Editing a minibinder against a Triparma leucine-rich repeat protein

The surface covered by the binder lay at the N-terminal end of the target sequence, where a short, largely hydrophobic strand ran between loops. The target was a leucine-rich repeat domain-containing protein from Triparma, possibly just one domain of it, and the binder was a 66-residue miniprotein. None of these designs was made or assayed, and all structures and binding outcomes were computed.

Target sequence: MRQVTKVVFLLNITKFGDCACMYAVNLVVVDIPEGITIIGGASFAGCSSLKEIKFPKSLTSIGSNSFDFCSSLEKVDLLHTNVRVLDGRAFRECTSLREMKVPDSLQEFGTDVFYNCSKLVPSDIDKKDNEAVVAYLRSIQ

Starting binder: QKSSVLLVVQVGPDSDEILMAEAETVKDALKALQEKAEKLKSVSEKVKERLKRLRVDKNDEVYEVN

In the starting model, the binder's first strand paired with the target strand through backbone hydrogen bonds, with side chains from neighbouring strands, loops and a helix gathered around it. Each candidate was a single edit of the incumbent, the best design up to that point.

1. I18L made predicted affinity fall sharply. On the binder's second strand, I18 had rested against target I13, but with leucine the binder could not be placed reliably. The two side chains are similar in size and hydrophobicity, so the change in branching may have been responsible.

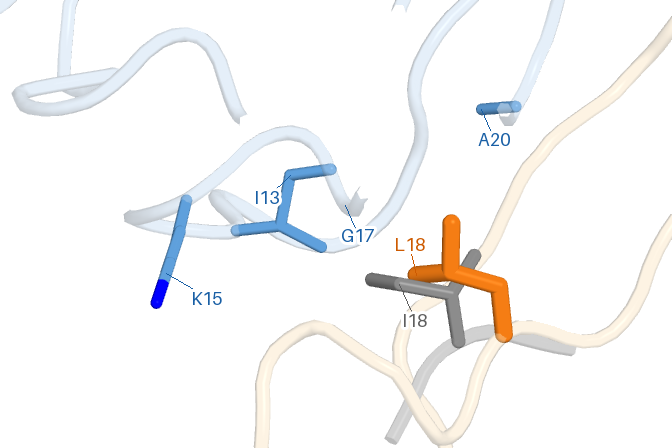
I18L, with the old side chain in gray, the new one in orange and target I13, K15, G17 and A20 in blue. The close-ups each come from a single predicted structure, whose polar contacts are dashed; the description keeps to bonds found in a majority of the models.

2. L6E scored far below the incumbent. Binder L6 sat in the pairing strand, its backbone hydrogen-bonded to target K6 and V8 and its side chain against target V4 and V7. The candidate had no dependable binding mode, plausibly because a carboxylate is costly to bury between valines.

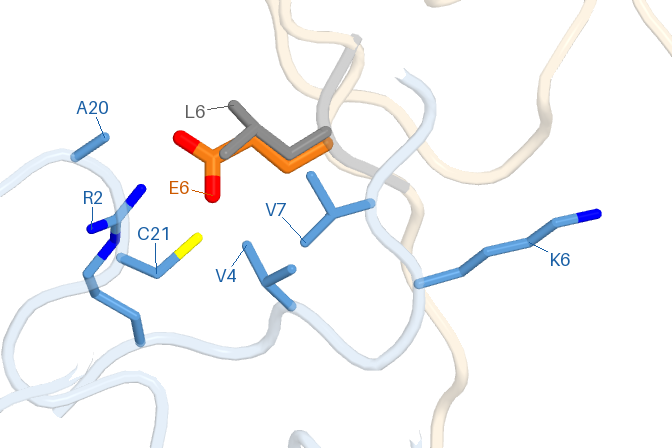
L6E overlaid on the earlier design's pose, near target V4, K6 and V7.

3. L6Y was predicted to be harmful. Leucine's contacts with target V4 and V7 gave way to an uncertain placement of the binder. The penalty was smaller than for glutamate, perhaps because the ring offered some hydrophobic surface despite its awkward bulk.

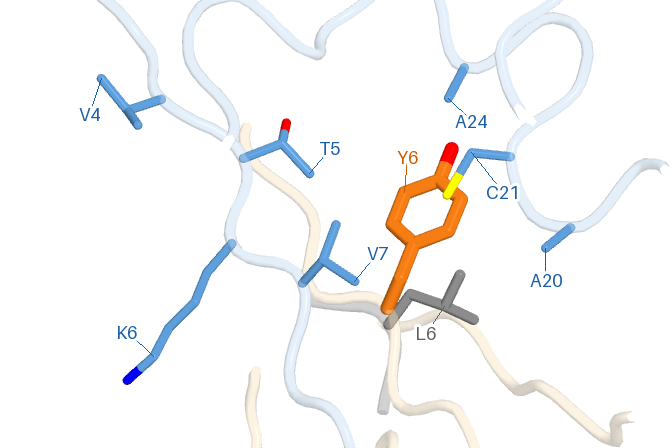
L6Y among target V4, K6, V7, A20 and C21.

4. K2H was inferior by the score. In the binder's N-terminal loop, K2 had only grazed target Q3, yet the histidine version lacked a well-defined position on the target. So faint a contact did not explain the loss.

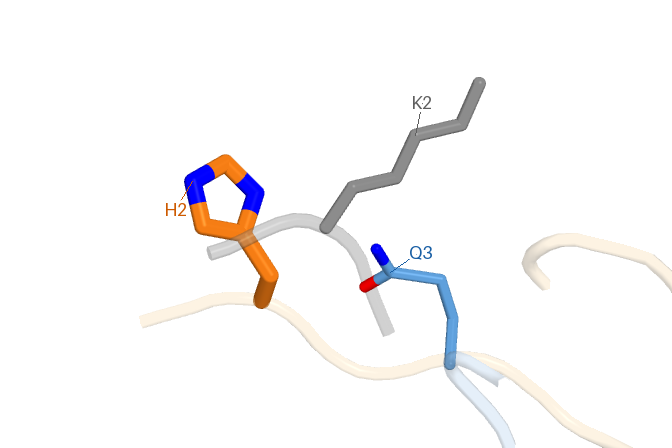
K2H superimposed on the earlier design's pose, beside target Q3.

5. With D16K, predicted affinity fell. Binder D16 had reached from a loop to form a salt bridge with target K15, and no convincing complex emerged after the edit. Reversing the charge presumably turned an attraction into a repulsion between lysines.

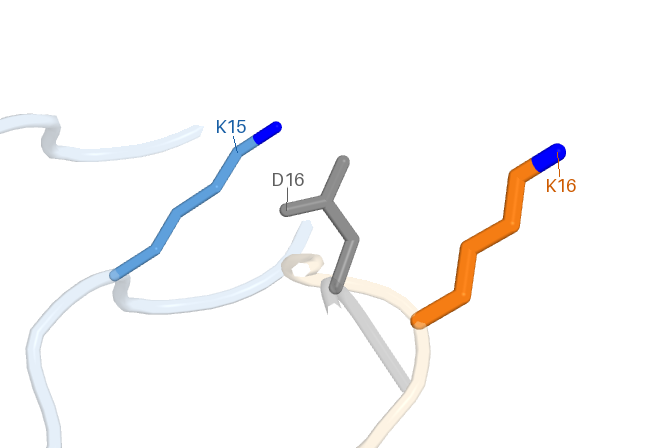
D16K laid onto the earlier design's pose, with target K15.

6. L7V improved the modelled interface and became the incumbent. On the pairing strand, leucine had touched target V8 and L10, whereas valine reached only V8. Elsewhere, binder V8 gained a contact with target F9, and binder L54 with target L10. Valine favors strand conformations, and its smaller size may also have let the neighbours settle closer.

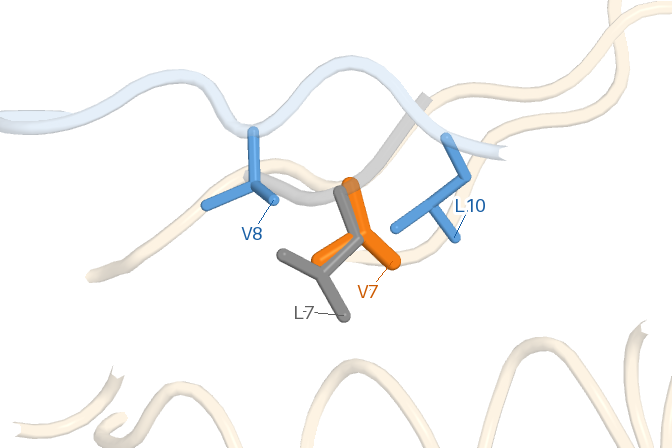
L7V next to target V8 and L10.

7. L6P caused the modelled interface to deteriorate severely. Leucine had contacted target V4 and made backbone hydrogen bonds with target K6 and V8, while the proline candidate found no reliable seat. Proline has no amide hydrogen to donate and restricts the backbone, so it probably broke the strand pairing.

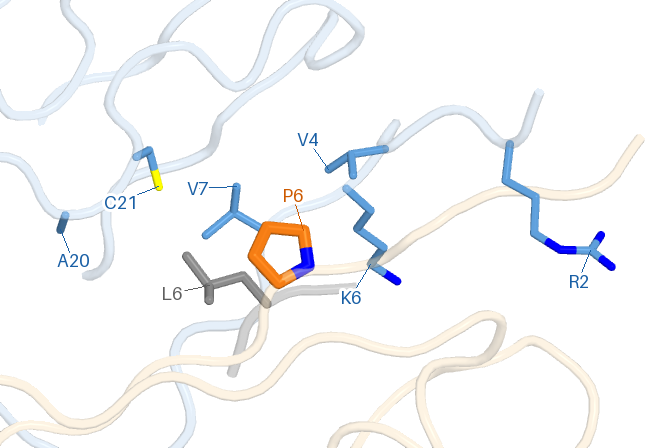
L6P with target V4, K6 and V7.

8. E22S was predicted to be harmless but no better, and was not kept. On the second strand, binder E22 had formed a salt bridge with target R2 and leaned on target V4, whereas serine made no lasting contact. Binder L6 picked up target M1, and binder S4 lost its hydrogen bond to the backbone of target V4. The salt bridge appeared dispensable, as surface ion pairs often are.

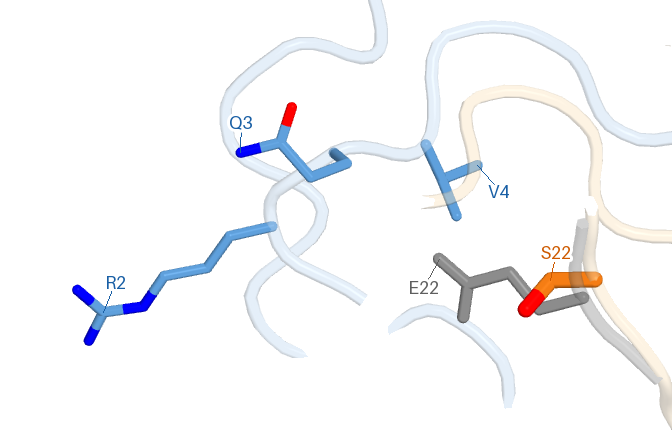
E22S near target R2, Q3 and V4.

9. Q10Y was far inferior by the score. From the first strand, binder Q10 had lain against target I13 and hydrogen-bonded to both the backbone and side chain of target T14. With tyrosine, the arrangement of the complex became uncertain. A rigid ring probably could not reproduce the donor and acceptor geometry of the glutamine amide.

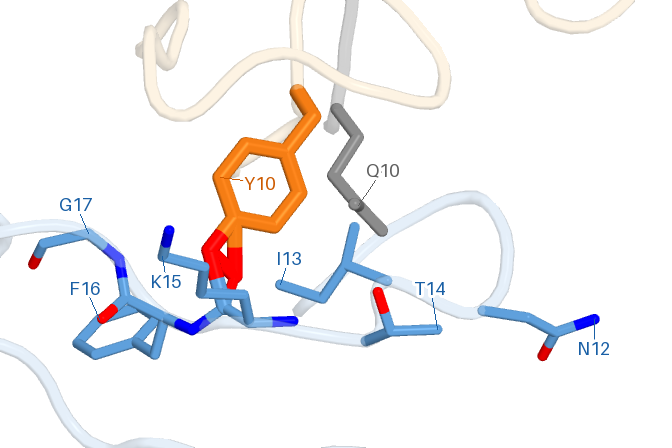
Q10Y beside the target loop from N12 to G17.

10. L54G brought a steep fall in predicted affinity. Binder L54, on the third strand, had covered target L10 and L11, and without it no trustworthy complex was obtained. Glycine removed that hydrophobic cover and may also have loosened the strand.

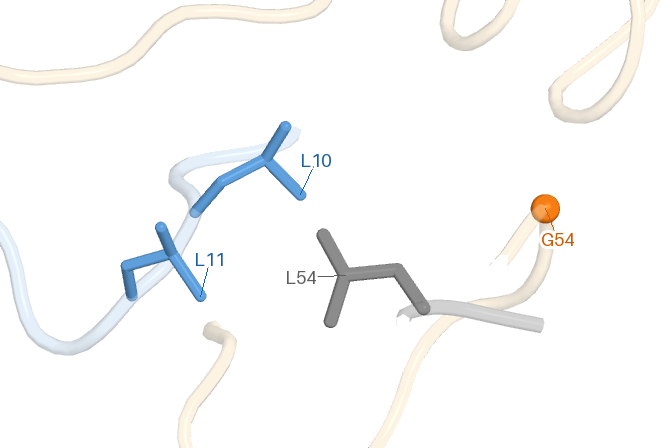
L54G overlaid on the earlier design's pose, with target L10 and L11.

11. K2E scored about level with the incumbent and was not carried forward. Glutamate, like lysine, merely brushed target Q3. Charge seemed to matter little at this binder position, which left the earlier histidine result unexplained.

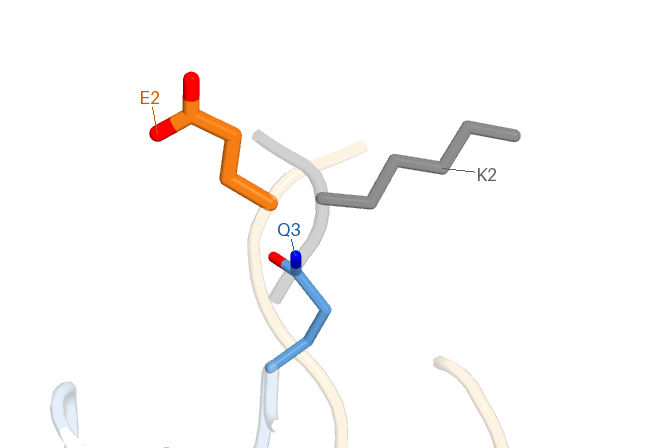
K2E beside target Q3.

12. L54M scored below the incumbent. Methionine still reached target L10 and L11, while binder V7 shifted its contact from target V8 to target L10. The more flexible, unbranched side chain may have fitted the leucine pair less snugly, although the contacts alone did not show why.

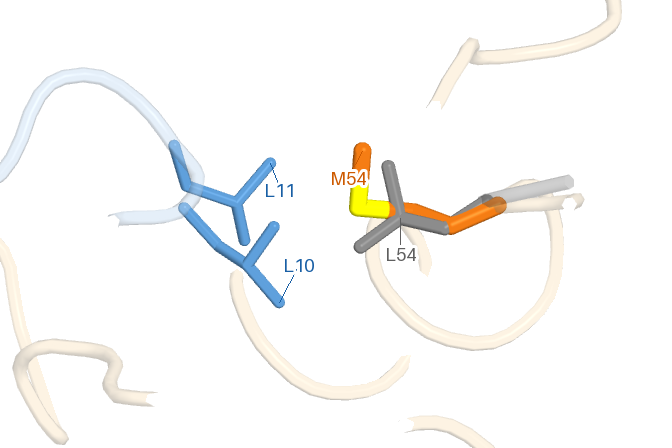
L54M against target L10 and L11.

13. L33I was predicted to be very harmful. In the binder's first helix, L33 had made only marginal contact with target L10, yet isoleucine left the binding mode unresolved. The interface offered little explanation, but a beta-branched residue might have disturbed the helix or the binder's core.

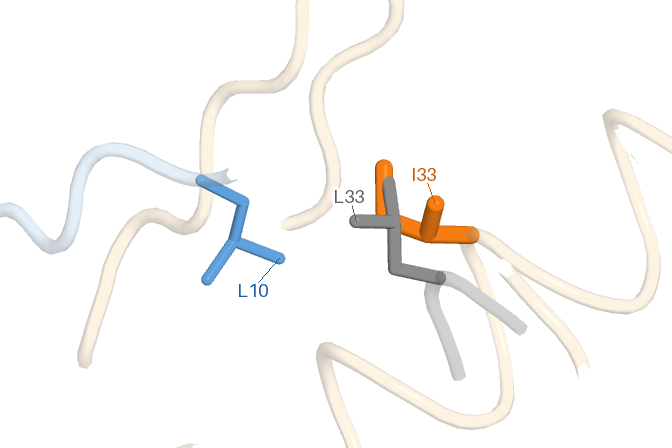
L33I near target L10.

14. With L54K, the modelled interface deteriorated greatly. Lysine kept the contact with target L11 but lost target L10. New contacts from binder L6, D16 and V47 to target M1, K15 and L11, respectively, did not compensate. Taken with glycine and methionine, this suggested that the site preferred both the hydrophobicity and the shape of leucine.

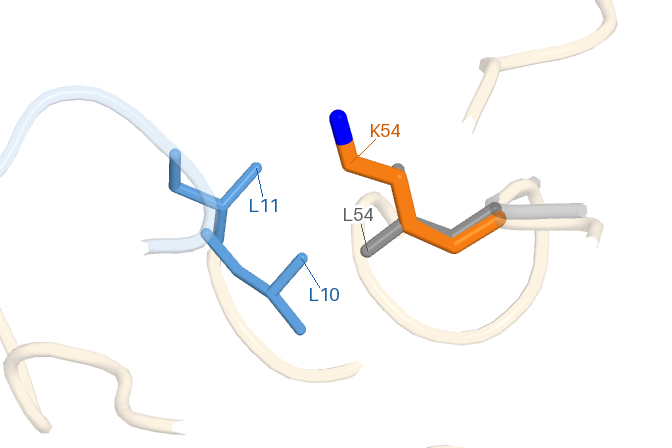
L54K alongside target L10 and L11.

15. S3Y scored far below the incumbent. Binder S3, in the loop just before the pairing strand, had sat against target T5, and the tyrosine version could not be positioned with any certainty. A large ring may have crowded the spot where the chains began to pair.

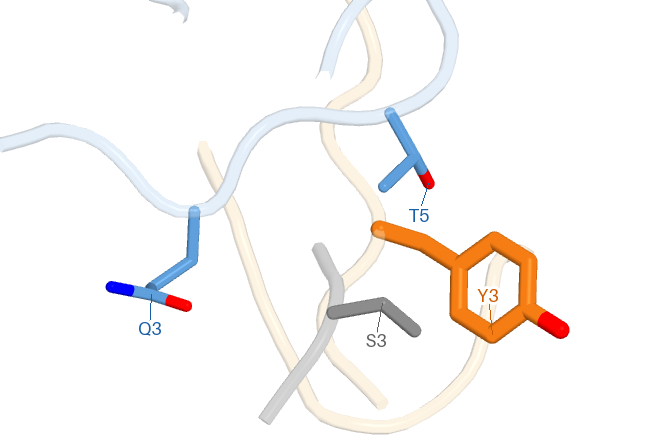
S3Y superimposed on the earlier design's pose, with target Q3 and T5.

16. With S4K, predicted affinity rose, and the edit was kept alongside L7V. At the start of the pairing strand, lysine retained the backbone hydrogen bonds with target Q3 and T5 and still lay against Q3. Serine's further hydrogen bonds, to the backbone of target V4 and to target T5, disappeared. Binder L6 gained target M1, while binder E22 lost target V4. These exchanges did not clearly account for the gain, though this end of the strand may have settled more favorably.

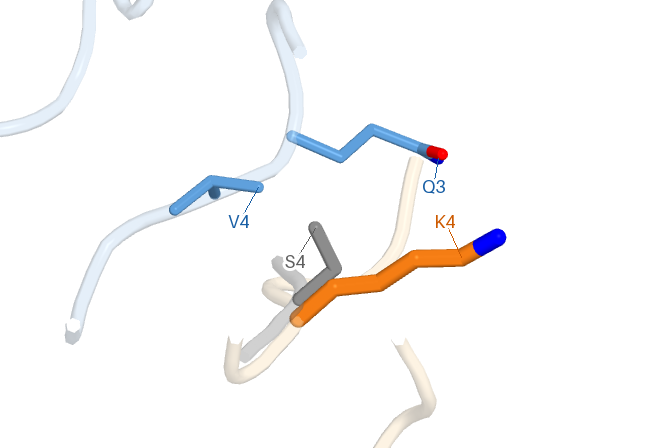
S4K next to target Q3 and V4.

17. I18N was superior by the score and became the incumbent. Binder I18, which by then rested on target F16, gave way to an asparagine that hydrogen-bonded to the backbone of target K15 and G17. Binder E22 regained target V4, and binder V8 lost target F9. The small amide probably suited the exposed peptide groups of this loop, offering bonds that neither isoleucine nor leucine could make.

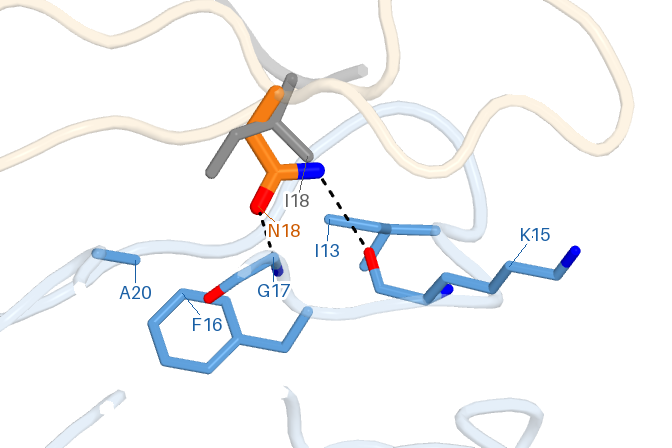
I18N with target I13, K15, F16, G17 and A20.

The best design overall was S4K/L7V/I18N, which scored far above the starting binder and had a confidently predicted interface.

Final binder: QKSKVLVVVQVGPDSDENLMAEAETVKDALKALQEKAEKLKSVSEKVKERLKRLRVDKNDEVYEVN

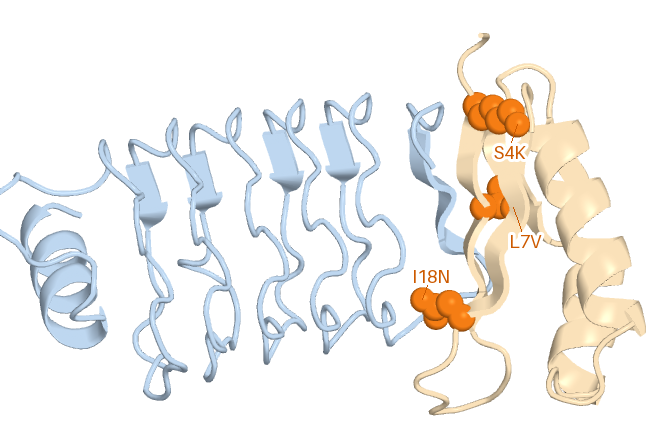
The whole final complex, with the target in pale blue, the binder in pale orange and the side chains changed from the start as orange spheres.

For this target, the predictions favored a binder that paired with the exposed strand, using the backbone of binder K4, L6 and V8 to bond to target Q3, T5, K6, V8 and L10. Along that binder strand, they preferred lysine to serine at position 4 and valine to leucine at position 7. Leucine was the best residue tried at two hydrophobic sites: binder position 6, against target M1, V4 and V7, and binder position 54, over target L10 and L11. The target loop beyond was best served by polar partners, with binder Q10 bonding to target T14, binder N18 to the backbone of target K15 and G17, and binder D16 pairing with the charge of target K15.

On the binder, the predictions tolerated K2E and E22S. They disfavored proline, glutamate or tyrosine at position 6, tyrosine at 3 or 10, histidine at 2, a positive charge at 16, and glycine, methionine or lysine at 54. They also counted heavily against I18L and L33I, so even an exchange of leucine and isoleucine could not be assumed safe.